# A helical minibinder on the surface of Immunity protein 50

The surface covered by this binder belongs to Immunity protein 50 of a polymorphic toxin system. It consists mostly of loops, with a few positions on strands, and carries many aspartates and glutamates alongside aromatic and aliphatic side chains. The binder, 70 residues long, was modelled with two helices lying against it.

Target sequence: MNEVAIGHQGALNFRVEGTLRSPDGTIDNLTVTAELQGLRASKNVYDFDGWSGLLSFFEELALNWRGWDGNKNFDSLEGDFRLSAKHDGHVRLSLELGELDRPTPWAAKGELTLDPGEELTEAVEALRELLAAPKP

Starting binder sequence: NRGRKLTPDQRKEIREELIAEAAGVLRARGDLSEDEIAARVREKKRQLHVLQEQYSDPDEVRRRFRALLQ

Computed backbone of the complex, before any changes:
């Protein structure tokens, strides 16, 4: 598999471009796409450690399905992709994606809702498969 | 001097070049396991990120990173 869609109608998508991995065996780059009503934004985003921070973020949401206080957060290494999650009976996932280091910068912000049960568990499993090293 | 940051394309090109070079140097030692190499490559990625935040000249980043490989 080379992409994972999260949220209703695939509002948040992670895609691996190409098959090359870093010499440490990890994927460093994902194409992140936000597609919400009336908004589409897409950007190649870098993170190291195999995007373990992103995976841990979603694992934490799934493990704490009953709820948590405040926000759980993920930030990519260069700050161009951010997630924040609140729990009010559903998981409210805020996203920010932006191109900040160009003469005409842009940013996109949005929110999607995830159900805390099976939808989160499926998202974690799909993301784990996406980020895993290719098997022989 | 923040308006003279490396572009995203420059940072990506530099990462691909220098991390492959670092991995080559580590493998040439011959005494490291795959796990040890992976851990050191991850540390070199962190060191490179710091340099890319500190310097706006791609050649300065290359020079300083290569010095860390010596």
């Amino acid at each position: 598999m080379n992409e994972v869609a999260i949220g209703h109608q695939g509002a948040l998508n992670f895609r691996v471009e190409g098959t090359l991995r870093s010499p440490d065996g990890t994927i460093d780059n994902l194409t992140v796409t936000a597609e919400l009503q009336g908004l589409r934004a897409s950007k190649n985003v870098y993170d190291f450690d195999g995007w373990s921070g992103l995976l841990s973020f979603f694992e934490e949401l799934a493990l704490n399905w009953r709820g948590w206080d405040g926000n759980k957060n993920f930030d990519s290494l260069e700050g161009d992709f951010r997630l924040s999650a609140k729990h009010d009976g559903h998981v409210r996932l805020s996203l920010e994606l932006g191109e900040l280091d160009r003469p005409t910068p842009w940013a996109a912000k949005g929110e999607l809702t995830l159900d805390p049960g099976e939808e989160l568990t499926e998202a974690v499993e799909a993301l784990r498969e996406l980020l895993a090293a290719p098997k022989p | 001097n923040r308006g003279r940051k490396l572009t995203p394309d420059q940072r990506k090109e530099i990462r691909e070049e220098l991390i492959a070079e670092a991995a080559g140097v580590l493998r040439a030692r011959g005494d490291l396991s795959e796990d040890e190499i992976a851990a050191r490559v991850r540390e070199k990625k962190r060191q490179l990120h710091v340099l890319q935040e500190q310097y706006s000249d791609p050649d300065e980043v290359r020079r300083r990173f290569r010095a860390l490989l010596q």

Each variant carried a substitution in the binder and was compared with the baseline, meaning the best design up to that point. All structures and outcomes were computed, so every comparison reflects a prediction and none a laboratory measurement.

## 1. R to V at position 15

Binder R15, on the first helix, lay against target Y46 and formed a salt bridge with target E78. In the valine variant, the predicted interaction with the target was greatly weakened, and R15 stayed. No reliable binding arrangement emerged. A short, neutral valine could presumably replace neither the reach nor the charge of arginine.

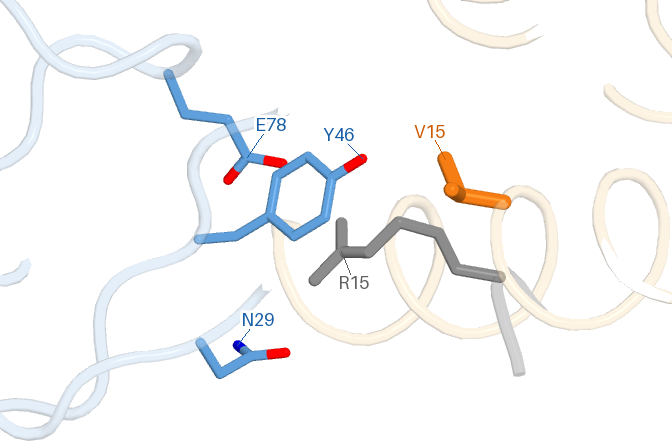
R to V at position 15, with the old side chain gray, the new one orange, and target N29, Y46 and E78 blue. Each close-up shows one of several predicted models, with close polar atoms joined by dashes; the text goes by what most predictions agree on, which may be fewer bonds.

## 2. H to Q at position 49

Binder H49, on the second helix, rested on target L77. Following the substitution to glutamine, the complex was predicted to be less stable, and the baseline stood. Q49 touched target F48 and L77, while binder P8 met target E78. Binder D9 paired with target K43 but also approached target D80, a repulsion that may have offset the gains.

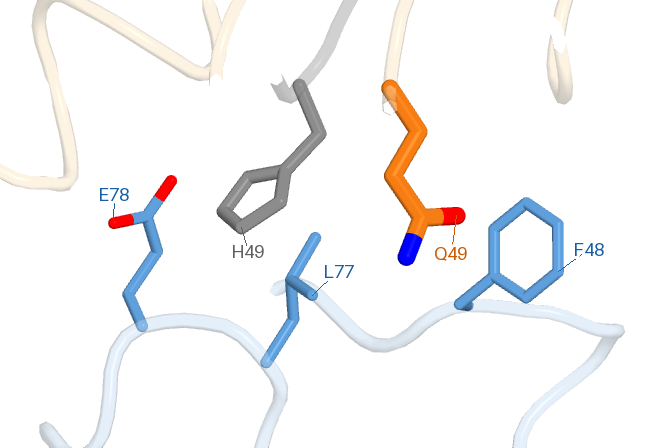
H to Q at position 49, beside target F48, L77 and E78.

## 3. R to Y at position 27

Binder R27, on the first helix, only grazed target P23. With tyrosine there, predicted binding held steady against the baseline, which was retained. Y27 made similarly faint contact with P23, suggesting that the ring found little extra surface to cover.

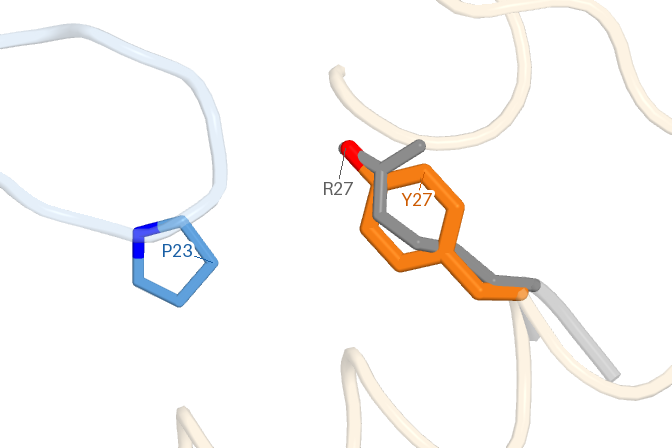
R to Y at position 27, near target P23.

## 4. R to S at position 15

Serine replaced the binder arginine that spanned target Y46 and E78. The model suggested that this severely hindered recognition, and the variant was set aside. It could not be placed on the target with confidence. A small hydroxyl group was probably a poor substitute for a long, charged side chain.

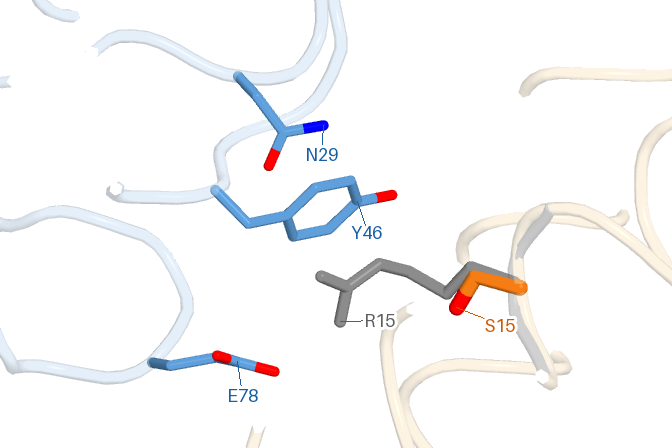
R to S at position 15, laid onto the baseline pose, with target N29, Y46 and E78.

## 5. K to Q at position 45

Binder K45, on the second helix, hydrogen-bonded to target S22 and T26, formed salt bridges with target D24 and D28, and leaned on target F48. With glutamine, the binder was predicted to hold the target far less firmly, so K45 remained. No dependable complex was obtained. Glutamine can donate hydrogen bonds, but this cluster of oxygen atoms likely needed a positive charge.

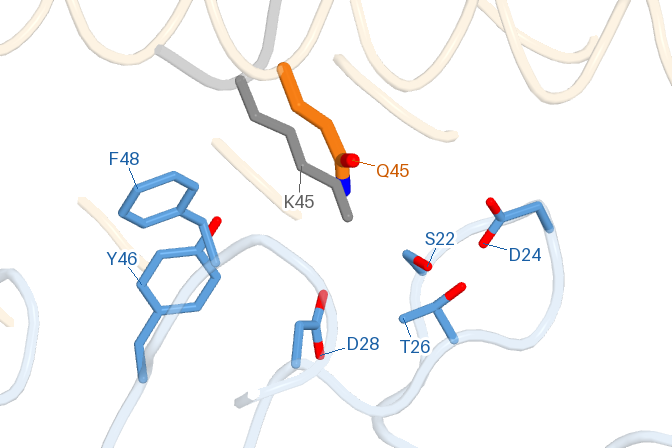
K to Q at position 45, among target S22, D24, T26, D28, Y46 and F48.

## 6. R to I at position 15

Isoleucine took the place of binder R15, the partner of target Y46 and E78. In this variant, the computed interaction was much weaker, and the baseline was unchanged. The binder's placement was uncertain. Hydrophobic bulk might suit a tyrosine neighbour, but it apparently could not make up for the lost ion pair.

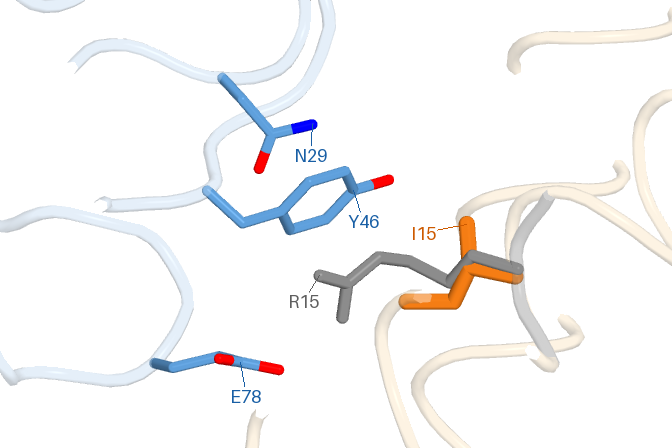
R to I at position 15, superposed on the baseline pose, with target N29, Y46 and E78.

## 7. A to R at position 38

Binder A38, on the second helix, sat against target D24. Following the substitution to arginine, the modelled complex was far less stable, and alanine was kept. There was no trustworthy pose to inspect. Although arginine complements aspartate in charge, it may have been too large for a site occupied by a methyl group.

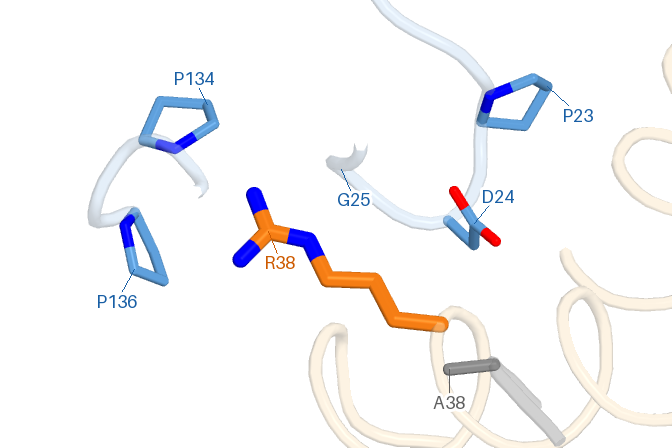
A to R at position 38, with target P23, D24, G25, P134 and P136.

## 8. R to M at position 27

Methionine replaced binder R27, which skimmed target P23. Predicted binding stayed level with the baseline, and the substitution was not adopted. M27 had no persistent target contact, while binder D9 gained a salt bridge with target R102. As with tyrosine, removing the charge at this position seemed to cost little.

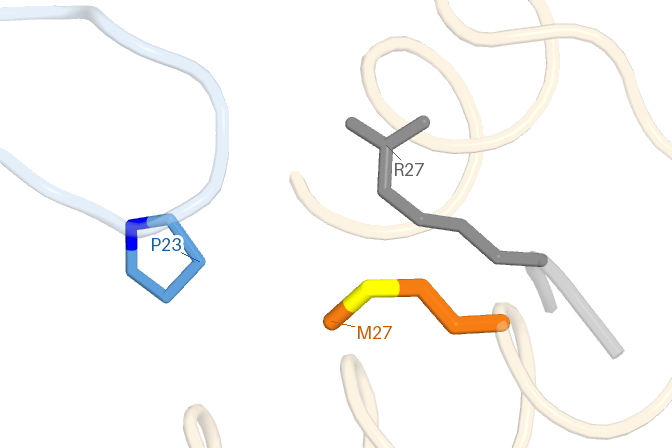
R to M at position 27, near target P23.

## 9. I to Q at position 19

Binder I19, on the first helix, packed against target P23. The model suggested that glutamine left recognition essentially unaffected, and I19 stayed. Q19 kept the P23 contact and hydrogen-bonded to target Y46. Binder D9 paired with target R102, but binder K45 lost its hydrogen bond to target T26, so gains and losses may have cancelled.

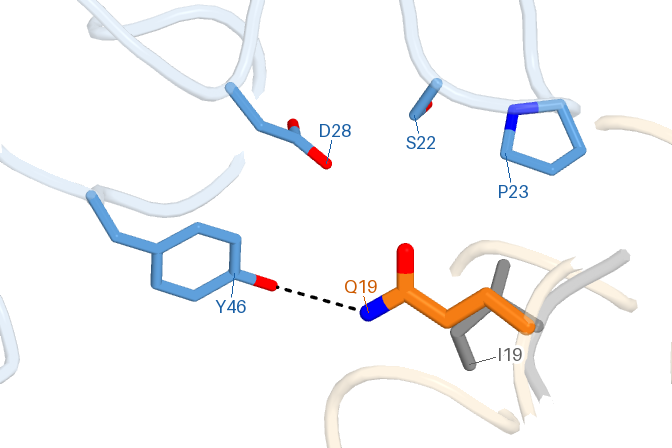
I to Q at position 19, with target S22, P23, D28 and Y46.

## 10. K to R at position 5

Binder K5, in the loop before the first helix, only brushed target D101. With arginine, the binder was predicted to hold the target more firmly, and this variant became the baseline.

R5 formed a salt bridge with target D101, probably helped by the reach and breadth of its guanidinium group. Binder R46 lost its salt bridge to target D49, and binder D9 gained one to target R102. That pairing had appeared in variants 8 and 9 without benefit, making the R5 contact the likelier cause.

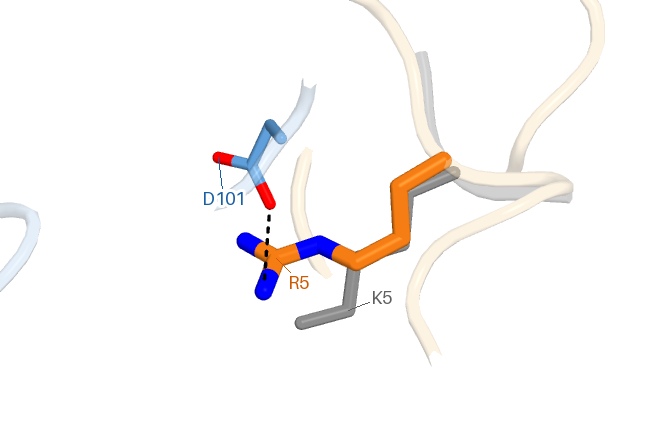
K to R at position 5, beside target D101.

## 11. K to Q at position 12

Binder K12, on the first helix, made marginal contact with target N29 and N44. In the glutamine variant, the predicted interaction was strengthened, and Q12 joined R5 in the baseline. Q12 hydrogen-bonded to target N29, a strand residue. An amide can both donate and accept hydrogen bonds, which plausibly made it a better partner for asparagine.

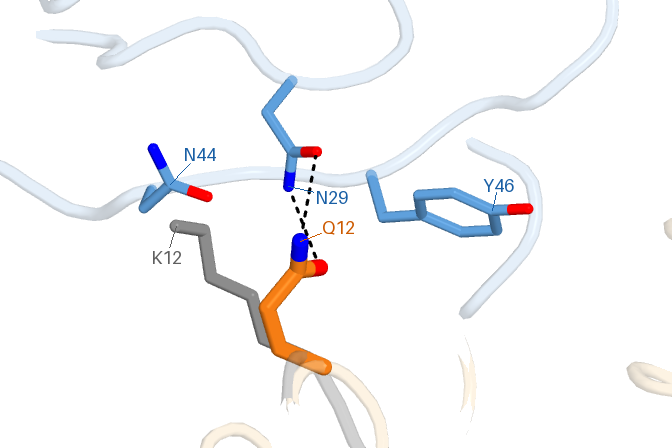
K to Q at position 12, with target N29, N44 and Y46.

## 12. R to M at position 11

Binder R11, on the first helix, lay along target E78 and formed salt bridges with it and target D101. Following the substitution to methionine, the complex was predicted to be much less stable, and R11 was retained. M11 scarcely reached E78, and binder R5 no longer packed against D101. The arginine's charge had probably helped anchor the binder across these acidic loops.

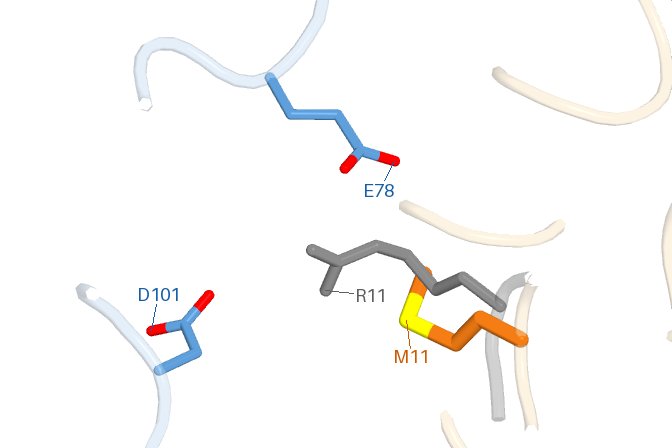
R to M at position 11, with target E78 and D101.

## 13. L to I at position 6

Binder L6, in the leading loop, had only glancing contact with target D101. With isoleucine, predicted binding deteriorated sharply, and the baseline kept leucine. I6 made no lasting target contact, binder D9 lost its salt bridge to target R102, and binder R11 stopped packing against target E78. These changes do not readily explain so large an effect. Branching closer to the backbone may have altered the loop's shape.

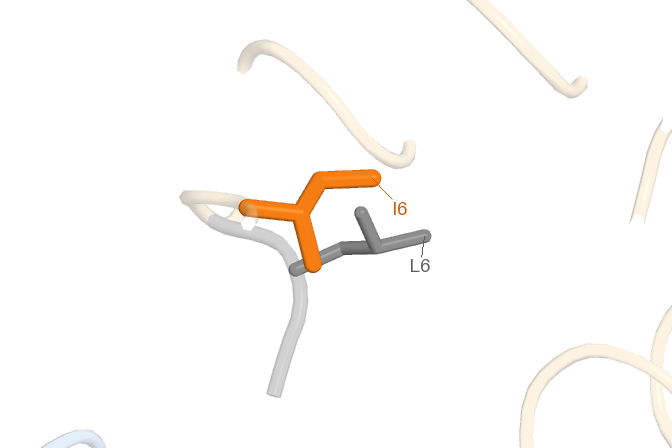
L to I at position 6, with no target residue near enough to be drawn.

## 14. K to S at position 45

Serine replaced binder K45, which engaged target S22, D24, T26, D28 and F48. The model suggested that recognition was badly impaired, and the variant was dropped. No convincing pose was found. Serine and glutamine differ in length but are both neutral, supporting the inference that this site needed lysine's charge.

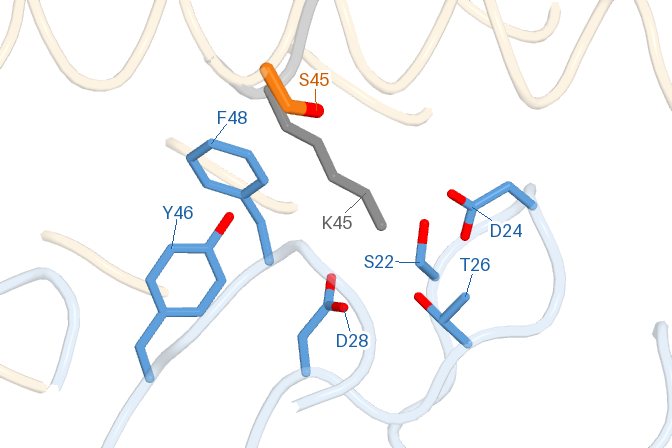
K to S at position 45, laid onto the baseline pose, with target S22, D24, T26, D28, Y46 and F48.

## 15. T to P at position 7

Binder T7, just before the first helix, lightly touched target D101. With proline, the binder was predicted to grip the target more firmly, and P7 was carried forward with R5 and Q12.

P7 itself only grazed target D101 and R102. Elsewhere, binder R5 gained packing against target E78 as binder R11 lost it. Binder K45 hydrogen-bonded to the backbone of target F48, and binder H49 settled against that residue. Proline restricts backbone rotation, so it may have acted indirectly by setting the loop's geometry.

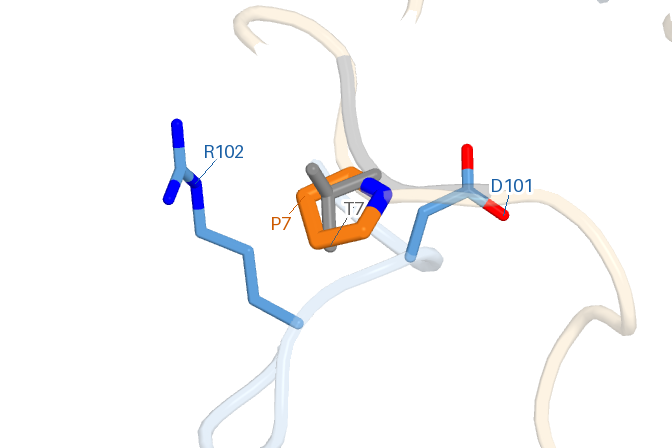
T to P at position 7, near target D101 and R102.

## 16. P to S at position 8

Binder P8, at the start of the first helix, rested on target E99. In the serine variant, the predicted interaction was preserved, and the baseline kept proline. S8 hydrogen-bonded to target K43 and E99. Binder K45 lost its bond to the target F48 backbone, while binder E53 no longer sat close to the like-charged target E78. These changes may have roughly balanced.

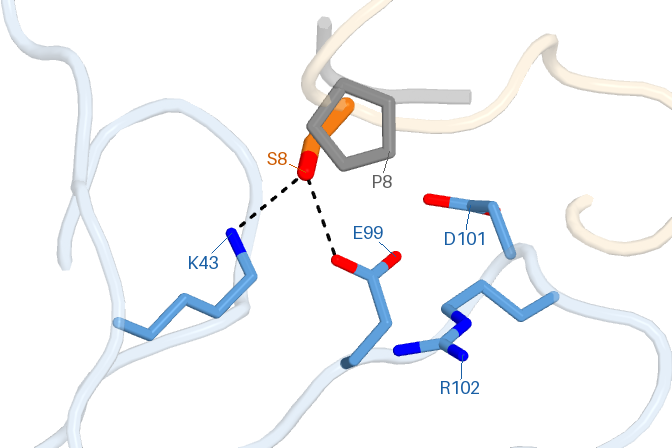
P to S at position 8, with target K43, E99, D101 and R102.

## 17. R to Y at position 11

Binder R11 still formed salt bridges with target E78 and D101. Following the substitution to tyrosine, the computed complex was far less stable, and arginine stayed. Y11 found no consistent partner. Binder R5 also lost its hydrogen bond to the target E78 backbone and its packing against E78 and D101. As with methionine, a neutral residue here appeared to loosen the neighbouring contacts.

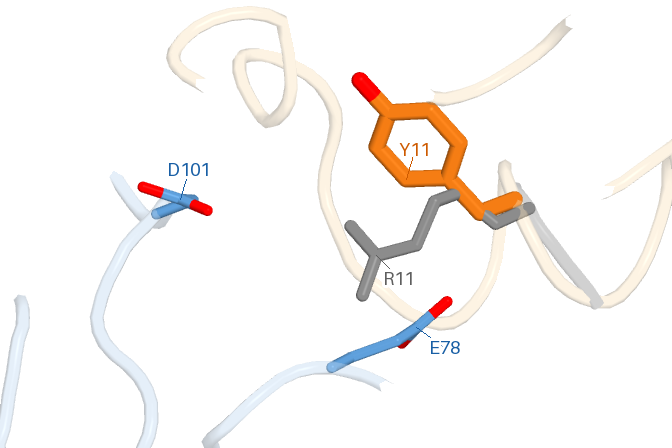
R to Y at position 11, with target E78 and D101.

## 18. H to V at position 49

Binder H49 now lay against target F48 and L77. With valine, predicted binding fell below the baseline, so histidine remained. V49 touched the same residues, binder R42 met target D49, and binder E53 was no longer near target E78. The contacts do not explain the decline, though the glutamine and valine results together suggest that the flat ring fitted better.

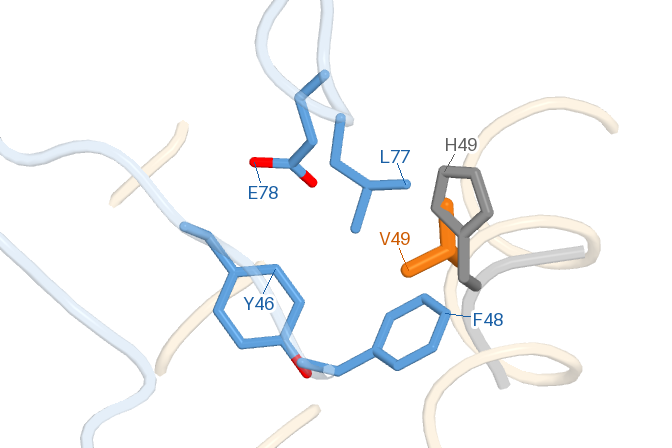
H to V at position 49, with target Y46, F48, L77 and E78.

## The resulting design

The best design overall was variant 15, which combined K to R at position 5, T to P at position 7 and K to Q at position 12. Its predicted binding was far better than that of the starting design, and its interface was modelled with confidence.

Final binder sequence: NRGRRLPPDQRQEIREELIAEAAGVLRARGDLSEDEIAARVREKKRQLHVLQEQYSDPDEVRRRFRALLQ

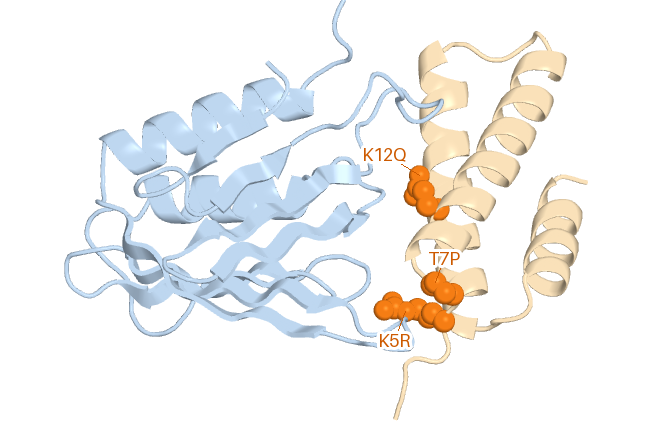
The whole final complex, with the target pale blue, the binder pale orange and the side chains that differ from the start as orange spheres.

## What this target wants from a binder

The predictions favored long, positive side chains facing the target's acidic loops: binder R11 for target E78 and D101, binder R15 for target E78 and Y46, and binder K45 for the cluster around target D24 and D28. Every neutral replacement tried at these positions was heavily penalized. The predictions also favored arginine at binder position 5 to reach target D101, an amide at 12 for target N29, and proline at 7, probably for loop shape.

Positive charge was not favored everywhere, since glutamine outranked lysine at binder position 12 and alanine far outranked arginine at 38. Binder positions 8, 19 and 27 tolerated the substitutions tried, and added hydrogen bonds at 8 and 19 brought no net predicted gain. The changes to avoid, on this evidence, were neutralizing binder positions 11, 15 or 45, placing a bulky residue at 38, exchanging leucine for isoleucine at 6, and giving up the histidine at 49 that covered target F48 and L77.